User: The target is a bacterial DUF1802 family protein: MTQGFKELSSVCQAIASGRQSVLLRKAGLRESTAESVFQAKSFYLLPTLYHEKGSKSVTPDFSISLRVEIIRAGDLLDWSHIEKILPLTAYHPPTIREHFDSRNEHLLHFAHIRAFALSPIWQLPHTPALSGCRSWFDLPSPPAQITETAVPETSTIRQIAQLLP
The starting design is a 72-residue minibinder: YYEYIRMYYYAAKDLPKDSTAYKLIKRLYEAAKKGDDKEVKAIMKEIEAKKDEPEFQPAVFNSLINYIDYLQ

Modelled complex:
């Protein structure tokens, strides 16, 4: 029931500060639509490091600070549109270009989201069930004491909404 | 790296033209266009040094600063 979605810590920080309201992904070989990529409408963000620093075996516990809700999902089929969105995100543009071009399928999937800050932050111990090169993870129920506060809407969030198809 | 610097410059076109932040990203774009790698590096360091200043809080600079960090 409770779903987690792994996302770069830099993207999580941008969302928490109201600087980003979009997630970008590329469907894997078994996923063909934005709906199959963004399988849940409400989920917690599991922040990950770049793993270039985390070549060590020990991984830290997750500090879950955000729950997000998908307002809508869809596709970006034109790199010129993506170029207008990327400067409003913490994604690395060359990596996003690589994903857009992958398998000669020139598209990305997006989710326009609203975010809720958790207080206190949910400290979730790392377990083998939370390891792996995938986006989605089943989570235990969040601690009962967590409260949520909507991340404020900003002019940047409005800009992102206007640029999304 | 020129195409991505261009992307950030175009994203910043609505900033006040007399602001320090706009002038820096414009100089960055012009240096990259000329292939002046020394000036590009110097301007990138200057932008990073100013990351906490109020003019550099808009999303385009957060994104640009993340890009600069990746290049290092």
């Amino acid at each position: 029931m409770t779903q987690g979605f792994k996302e770069l810590s830099s993207v999580c920080q941008a969302i928490a500060s109201g600087r980003q309201s979009v997630l970008l992904r590329k469907a894997g070989l078994r996923e063909s639509t934005a709906e199959s990529v963004f399988q849940a409408k409400s989920f917690y963000l599991l922040p990950t490091l770049y793993h270039e620093k985390g070549s060590k075996s020990v991984t830290p516990d997750f500090s879950i600070s955000l729950r997000v809700e998908i307002i809508r999902a869809g596709d970006l089929l034109d790199w010129s549109h993506i170029e207008k969105i990327l400067p409003l995100t913490a994604y690395h543009p060359p990596t996003i270009r690589e994903h857009f071009d992958s398998r000669n399928e020139h598209l990305l999937h997006f989710a326009h989201i609203r975010a809720f800050a958790l207080s206190p932050i949910w400290q979730l111990p790392h377990t083998p069930a939370l390891s792996g090169c995938r986006s989605w993870f089943d989570l235990p129920s969040p601690p009962a004491q967590i409260t949520e506060t909507a991340v404020p809407e900003t002019s940047t969030i409005r800009q992102i909404a206007q640029l999304l198809p | 790296y020129y195409e991505y610097i261009r992307m950030y410059y175009y994203a910043a076109k609505d900033l006040p033209k007399d602001s320090t932040a706009y002038k820096l990203i414009k100089r960055l774009y012009e240096a990259a266009k000329k292939g002046d790698d020394k000036e590009v590096k110097a301007i990138m360091k200057e932008i990073e040094a100013k990351k906490d200043e109020p003019e550099f809080q808009p999303a385009v600079f957060n994104s640009l600063i993340n890009y600069i960090d990746y290049l290092q």
Where do they meet?

Reply: Binder helices 1 and 4 cover the target's Glu83 to Pro94 stretch and reach its Arg19. All structures and binding outcomes here are predictions, with no affinity measurements behind them.

User: What happens with binder Met7 to Tyr and Ala11 to Ile?

Reply: Predicted affinity decreases sharply. In helix 1, Met7 lies against target Glu83, Leu86, Pro87 and Pro93, and Ala11 against Pro87. Both replacements add bulk, possibly too much, and the mutant cannot be placed reliably.

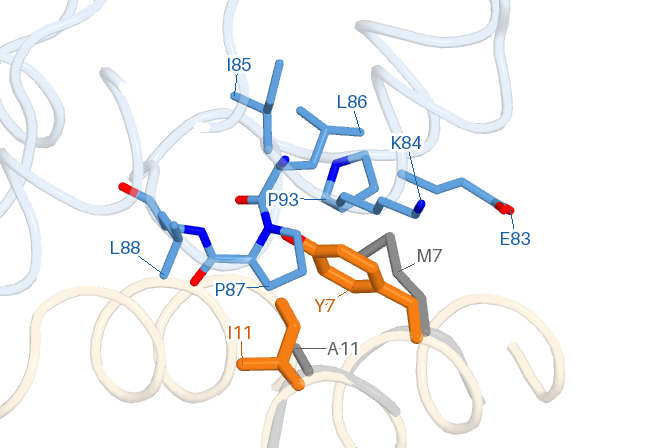
Met7 to Tyr and Ala11 to Ile, overlaid on the earlier pose near Leu86, Pro87 and Pro93, with old side chains gray, new ones orange and target residues blue. Here and below, any dashes link polar atoms that lie close in one sampled model; some don't hold up in repeat predictions, and the text doesn't count them.

User: And Met7 to Gly with Ile65 to Phe?

Reply: The calculation strongly disfavors it, finding no dependable binding arrangement. Glycine removes Met7's nonpolar side chain and can loosen a helix. Ile65, in helix 4, has no lasting target contact, though replacing it could affect the fold.

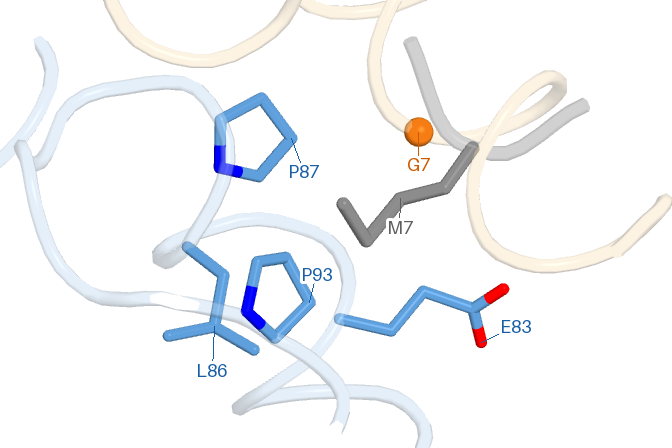
Met7 to Gly beside target Glu83, Leu86, Pro87 and Pro93.

User: What about Met7 to Gly with Tyr70 to Phe?

Reply: This is predicted to diminish binding greatly, leaving the complex uncertain. Tyr70, in helix 4, rests on target His92. Phenylalanine keeps the ring, so glycine is the likelier cause, though neither is isolated.

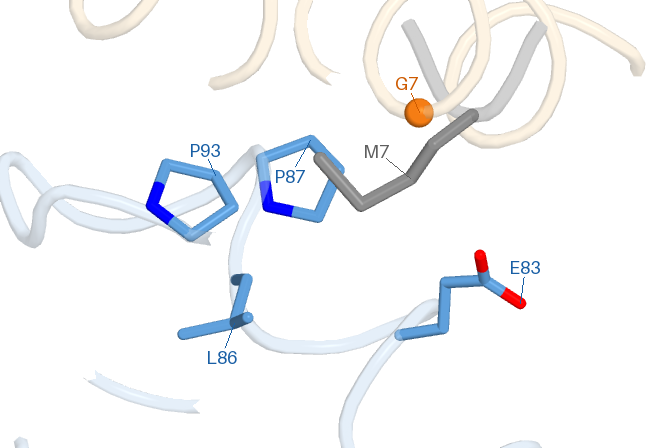
Met7 to Gly with target Glu83, Leu86, Pro87 and Pro93.

User: Ala11 to Ile alone?

Reply: Predicted affinity decreases steeply, and no reliable placement emerges. Alanine's methyl group meets target Pro87, where a larger, branched side chain probably lacks room. This replacement could by itself account for the first mutant's result.

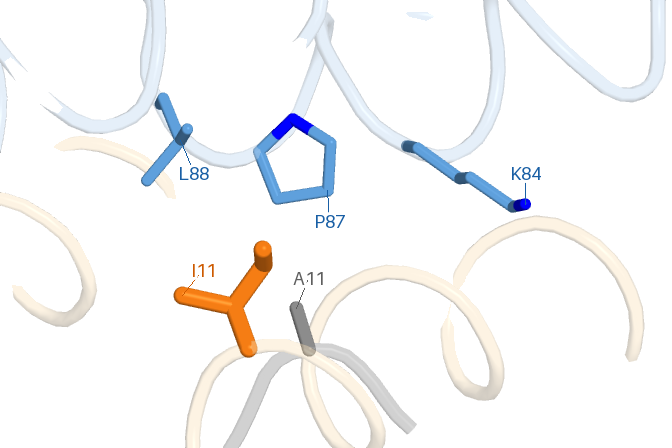
Ala11 to Ile near target Lys84, Pro87 and Leu88.

User: How about Met7 to Trp and Asn66 to Leu?

Reply: The pair is heavily disfavored by the calculation, with no trustworthy complex. Tryptophan's rigid rings may fit poorly around target Leu86 and Pro87, where methionine can flex. Asn66, in helix 4, only grazes target Ala90, and leucine's share is unknown.

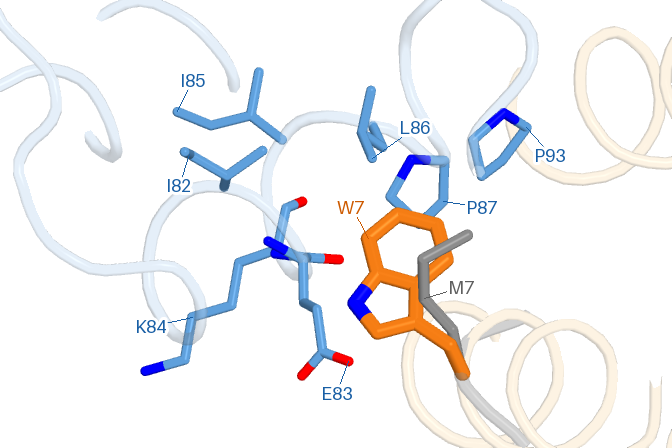
Met7 to Trp, overlaid on the earlier pose near target Glu83, Leu86, Pro87 and Pro93.

User: Met7 to Arg with Tyr70 to Thr?

Reply: Predicted affinity decreases greatly, and the binder's position is unresolved. Arginine could in principle pair with target Glu83, but it brings charge to a mostly nonpolar patch, while threonine removes the ring beside target His92.

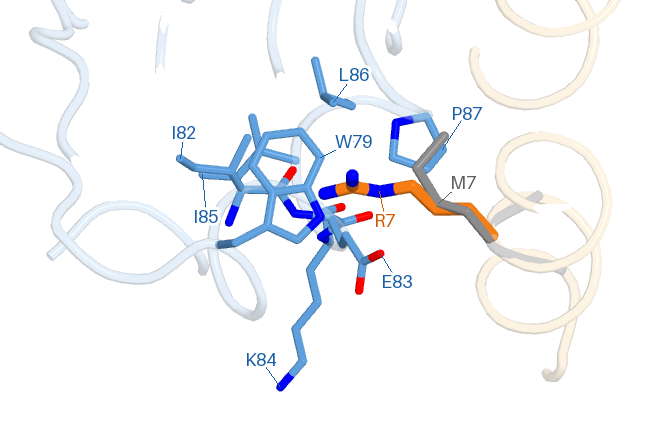
Met7 to Arg, overlaid on the earlier pose near target Trp79, Glu83, Leu86 and Pro87.

User: What does Asn62 to Tyr do?

Reply: It is predicted to boost binding. In helix 4, asparagine touches and hydrogen-bonds to target Arg19. Tyrosine reaches farther, lying against target Ala14 and Arg19 and hydrogen-bonding to the Ser10 backbone. That apparently outweighs losing the Arg19 bond and binder Ala59's contact with target Leu88. This mutant becomes the current lead.

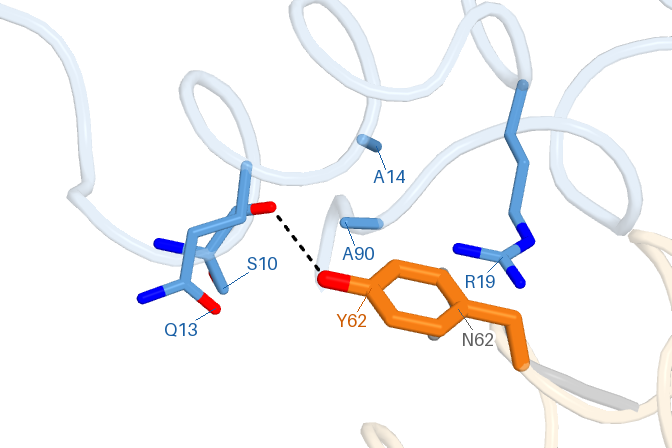
Asn62 to Tyr among target Ser10, Gln13, Ala14 and Arg19.

User: On that lead, Val60 to Arg and Ser63 to Asp?

Reply: The calculation strongly disfavors them and cannot settle on a complex. In helix 4, Val60 skims target Pro87, while Ser63 hydrogen-bonds to the target backbone at Leu86, Pro87 and Thr89. Aspartate cannot donate hydrogen bonds as serine does, which may matter, but the arginine could also interfere.

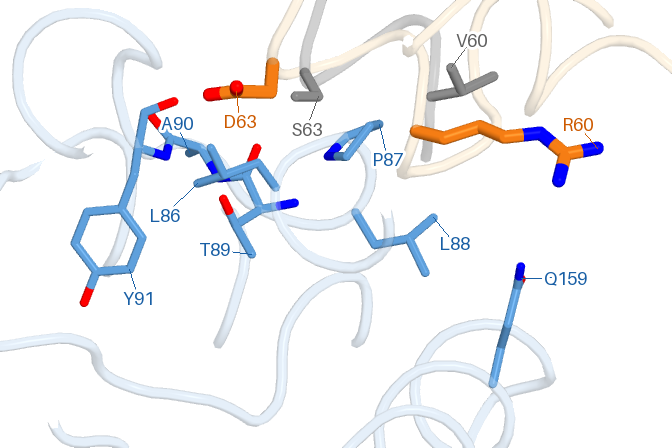
Ser63 to Asp and Val60 to Arg, overlaid on the earlier pose near target Leu86, Pro87, Leu88 and Thr89.

User: Tyr2 to Glu with Glu48 to Lys?

Reply: Predicted affinity increases, making this the current lead. Position 2 in helix 1 and position 48 in helix 3 have no persistent target contact before or after, so contacts do not explain the gain.

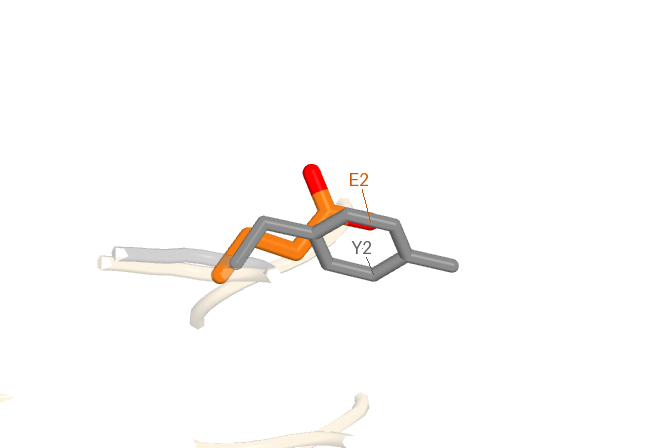
Tyr2 to Glu, with no target residue close enough to draw.

User: And Met7 to Arg with Ser63 to Asn?

Reply: They are predicted to diminish binding severely, with no credible placement. Both disturb residues touching target Pro87. Asparagine can donate hydrogen bonds, but may be too large for serine's spot against the target backbone. Their effects cannot be separated.

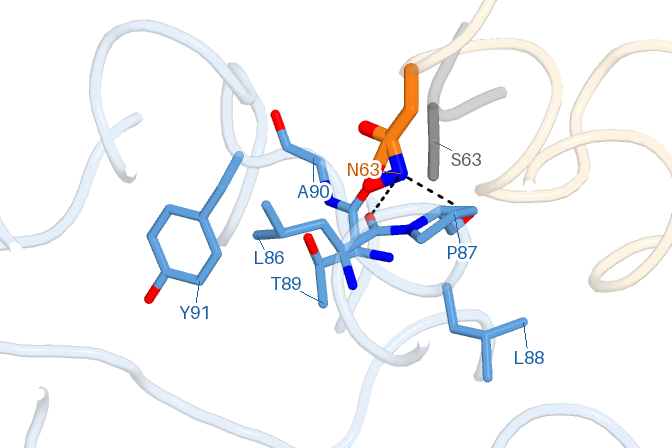
Ser63 to Asn beside target Leu86, Pro87, Thr89 and Tyr91.

User: What about Val60 to Tyr and Asn66 to Tyr?

Reply: Predicted affinity decreases sharply, and the complex is undefined. In the current lead, Val60 brushes target Pro87 and Asn66 touches target Ala90. Large rings there may hold helix 4 away from this loop.

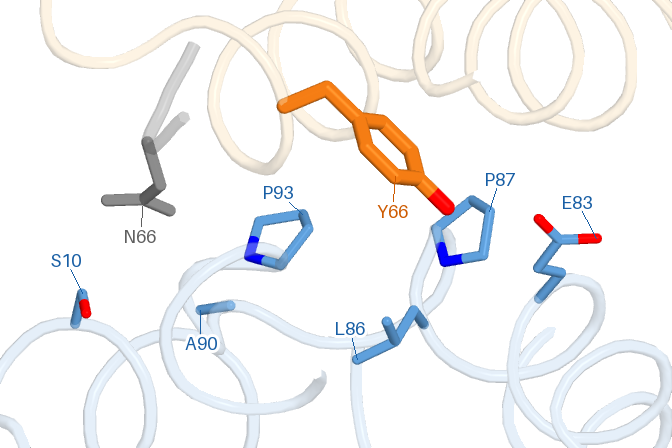
Asn66 to Tyr, overlaid on the earlier pose near target Ser10, Pro87 and Ala90.

User: Tyr62 to Phe?

Reply: The calculation disfavors it. The ring still meets target Ala14 and Arg19, but the current lead's hydrogen bonds to target Gln13 and the Ser10 backbone disappear, suggesting that the hydroxyl matters. Binder Gln57 and Ala59 also lose interactions with Arg19, although Ser63 gains a bond to target Leu86's backbone.

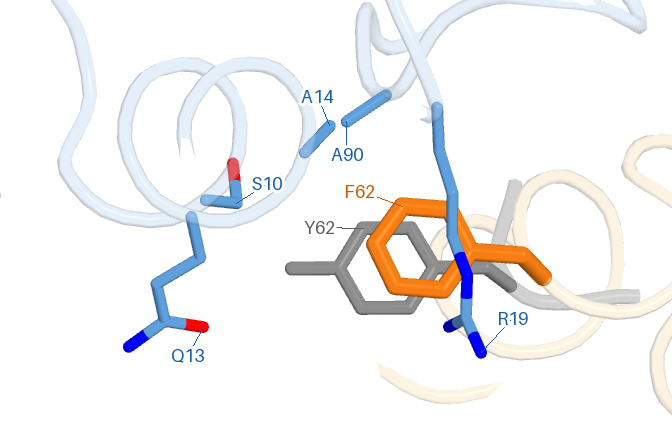
Tyr62 to Phe among target Ser10, Gln13, Ala14 and Arg19.

User: How does Tyr8 to Glu fare?

Reply: It is predicted to diminish binding greatly, and no convincing complex forms. From helix 1, Tyr8 covers target Pro87 and Pro93. Aromatic rings sit well against prolines, and a charged glutamate is probably a poor substitute.

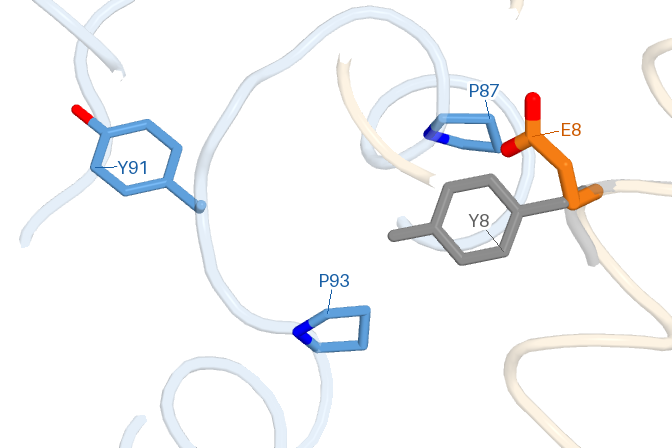
Tyr8 to Glu, overlaid on the earlier pose near target Pro87, Tyr91 and Pro93.

User: Ala59 to Leu with Tyr70 to Glu?

Reply: Predicted affinity decreases substantially. In helix 4, leucine keeps alanine's contacts with target Arg19 and Thr156 and adds Leu88. Glutamate keeps tyrosine's contacts with target Tyr50 and His92 but loses Pro94, while binder Tyr67 gains His92. Crowding at 59 or charge at 70 could be responsible.

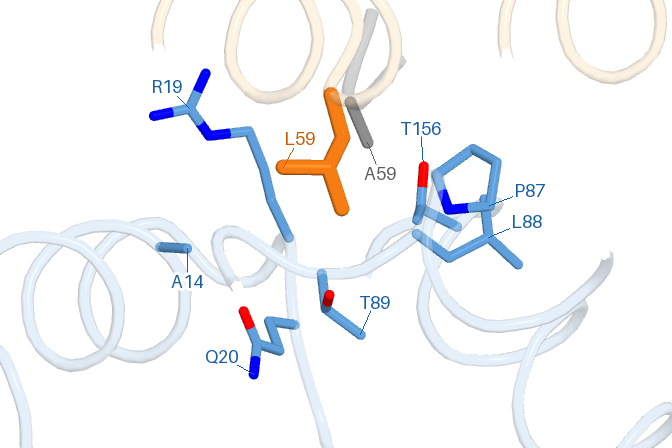
Ala59 to Leu near target Arg19, Leu88 and Thr156.

User: And Ala59 to Asp by itself?

Reply: This is strongly disfavored by the calculation. Aspartate forms a salt bridge with target Arg19 and a hydrogen bond to target Thr156. However, binder Gln57, in the nearby loop, loses its hydrogen bonds to Arg19, and Tyr62 loses its bond to target Ser10. The larger side chain seems to disrupt more than it adds.

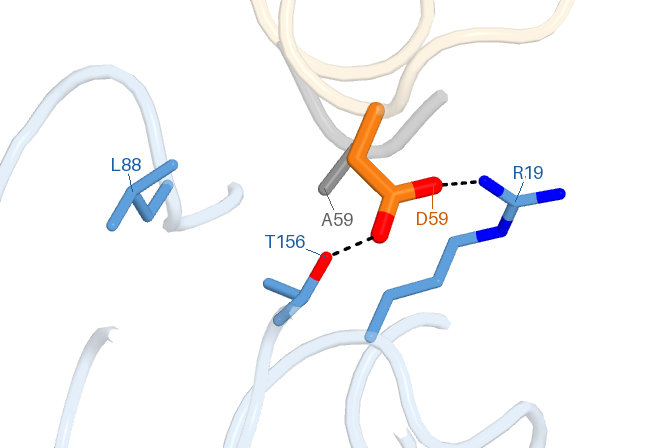
Ala59 to Asp beside target Arg19, Leu88 and Thr156.

User: What about Tyr1 to Met and Tyr70 to Val?

Reply: The pair is predicted to boost binding and becomes the current lead. Position 1, at the chain's tip, has no lasting target contact either way. Valine keeps target His92 but gives up Tyr50 and Pro94, while binder Tyr67 gains His92. That same gain accompanies Glu70, so it alone cannot explain the result, and neither replacement earns sole credit.

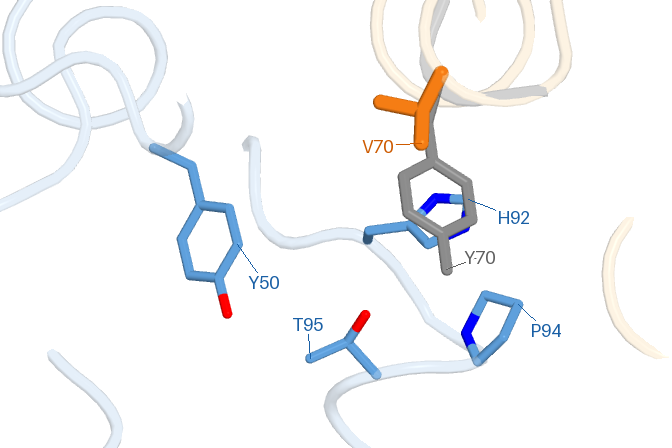
Tyr70 to Val near target Tyr50, His92 and Pro94.

User: Ala11 to Val with Val60 to Ala?

Reply: Predicted affinity decreases greatly. Val11 touches target Leu88 as well as Pro87, and position 60 still only grazes Pro87. Met7 gains target Trp79, and Tyr62 bonds to target Ala14's backbone, but Gln57 and Tyr62 lose hydrogen bonds to target Arg19 and Gln13, respectively. Extra bulk at 11 may shift the binder, consistent with the isoleucine result, though Ala60 may contribute.

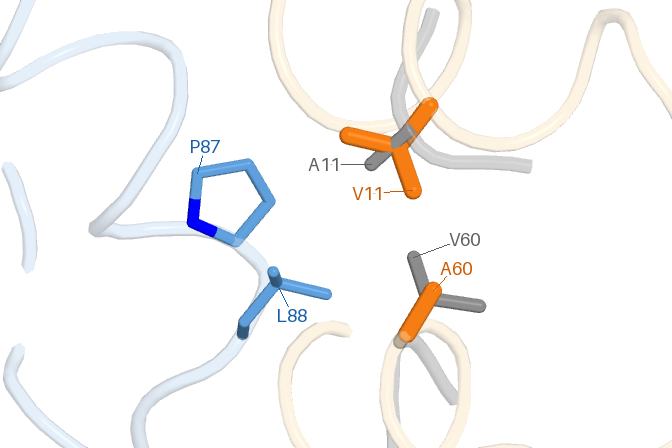
Ala11 to Val and Val60 to Ala beside target Pro87 and Leu88.

User: Tyr8 to Arg with Val60 to Tyr?

Reply: The calculation heavily disfavors this mutant, and its placement is unreliable. Arginine, like glutamate, removes the ring covering target Pro87 and Pro93, while tyrosine at 60 may crowd Pro87.

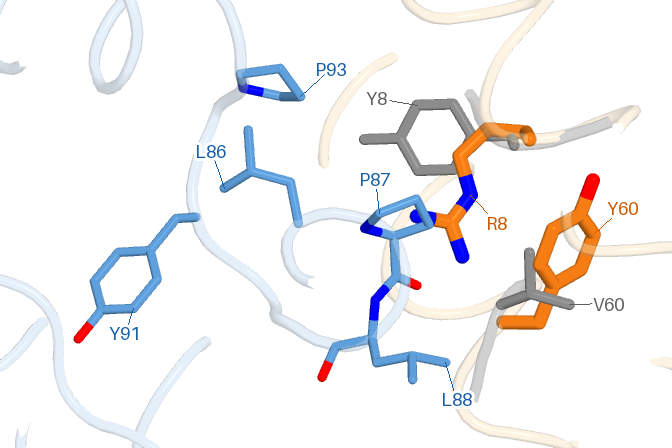
Tyr8 to Arg and Val60 to Tyr, overlaid on the earlier pose near target Pro87, Leu88 and Pro93.

User: And Tyr62 to Asn?

Reply: This reversal is predicted to diminish binding. Asparagine regains its hydrogen bond to target Arg19 but no longer reaches Ser10, Gln13 or Ala14. Binder Ala59 trades Arg19 for Leu88, Gln57 loses its backbone bond to Arg19, and Ser63 gains one to target Leu86. Tyrosine's reach again appears valuable.

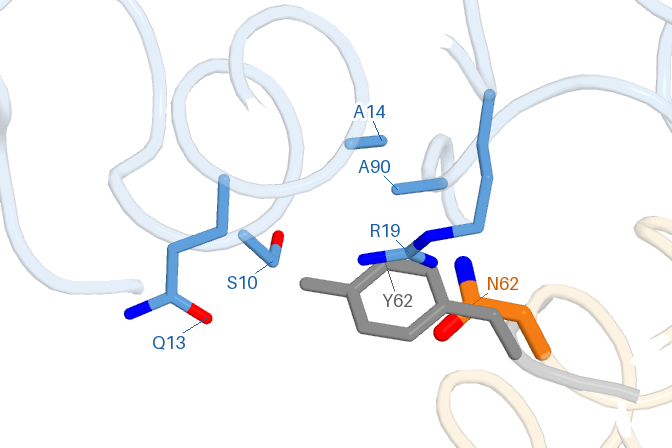
Tyr62 to Asn among target Ser10, Gln13, Ala14 and Arg19.

User: Which design is best overall?

Reply: The current lead, carrying Tyr1 to Met, Tyr2 to Glu, Glu48 to Lys, Asn62 to Tyr and Tyr70 to Val. Its predicted affinity is far above the starting design's, and its interface is modelled with confidence.
Its sequence is: MEEYIRMYYYAAKDLPKDSTAYKLIKRLYEAAKKGDDKEVKAIMKEIKAKKDEPEFQPAVFYSLINYIDVLQ

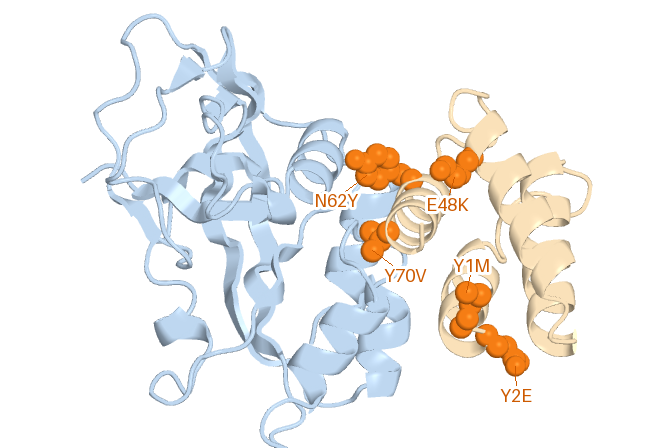
The whole final complex, with the target pale blue, the binder pale orange and side chains that differ from the start as orange spheres.

User: So what does this target want from a binder?

Reply: The predictions favor nonpolar cover for the target's Pro87, Pro93 and Pro94: aromatic Tyr4, Tyr8 and Tyr67, flexible Met7 and small Ala11. Ser63 supplies a compact hydrogen-bond donor against the target backbone. Around target Arg19, they favor small Ala59, hydrogen-bonding Gln57, and Tyr62 with both ring and hydroxyl. Valine suffices at 70, beside target His92.

The evidence is firmest for positions 8, 11, 59 and 62, each replaced alone. Positions 7, 60, 63, 66 and 70 change only in pairs, and 4, 57 and 67 are untested, as is the possible repulsion between binder Glu3 and target Glu83.

The predictions argue against charge at 8, extra bulk at 11 and, less certainly, replacing Met7 or Ser63 or enlarging 60 and 66. They also disfavor aspartate at 59, where a new salt bridge comes at the cost of neighboring hydrogen bonds.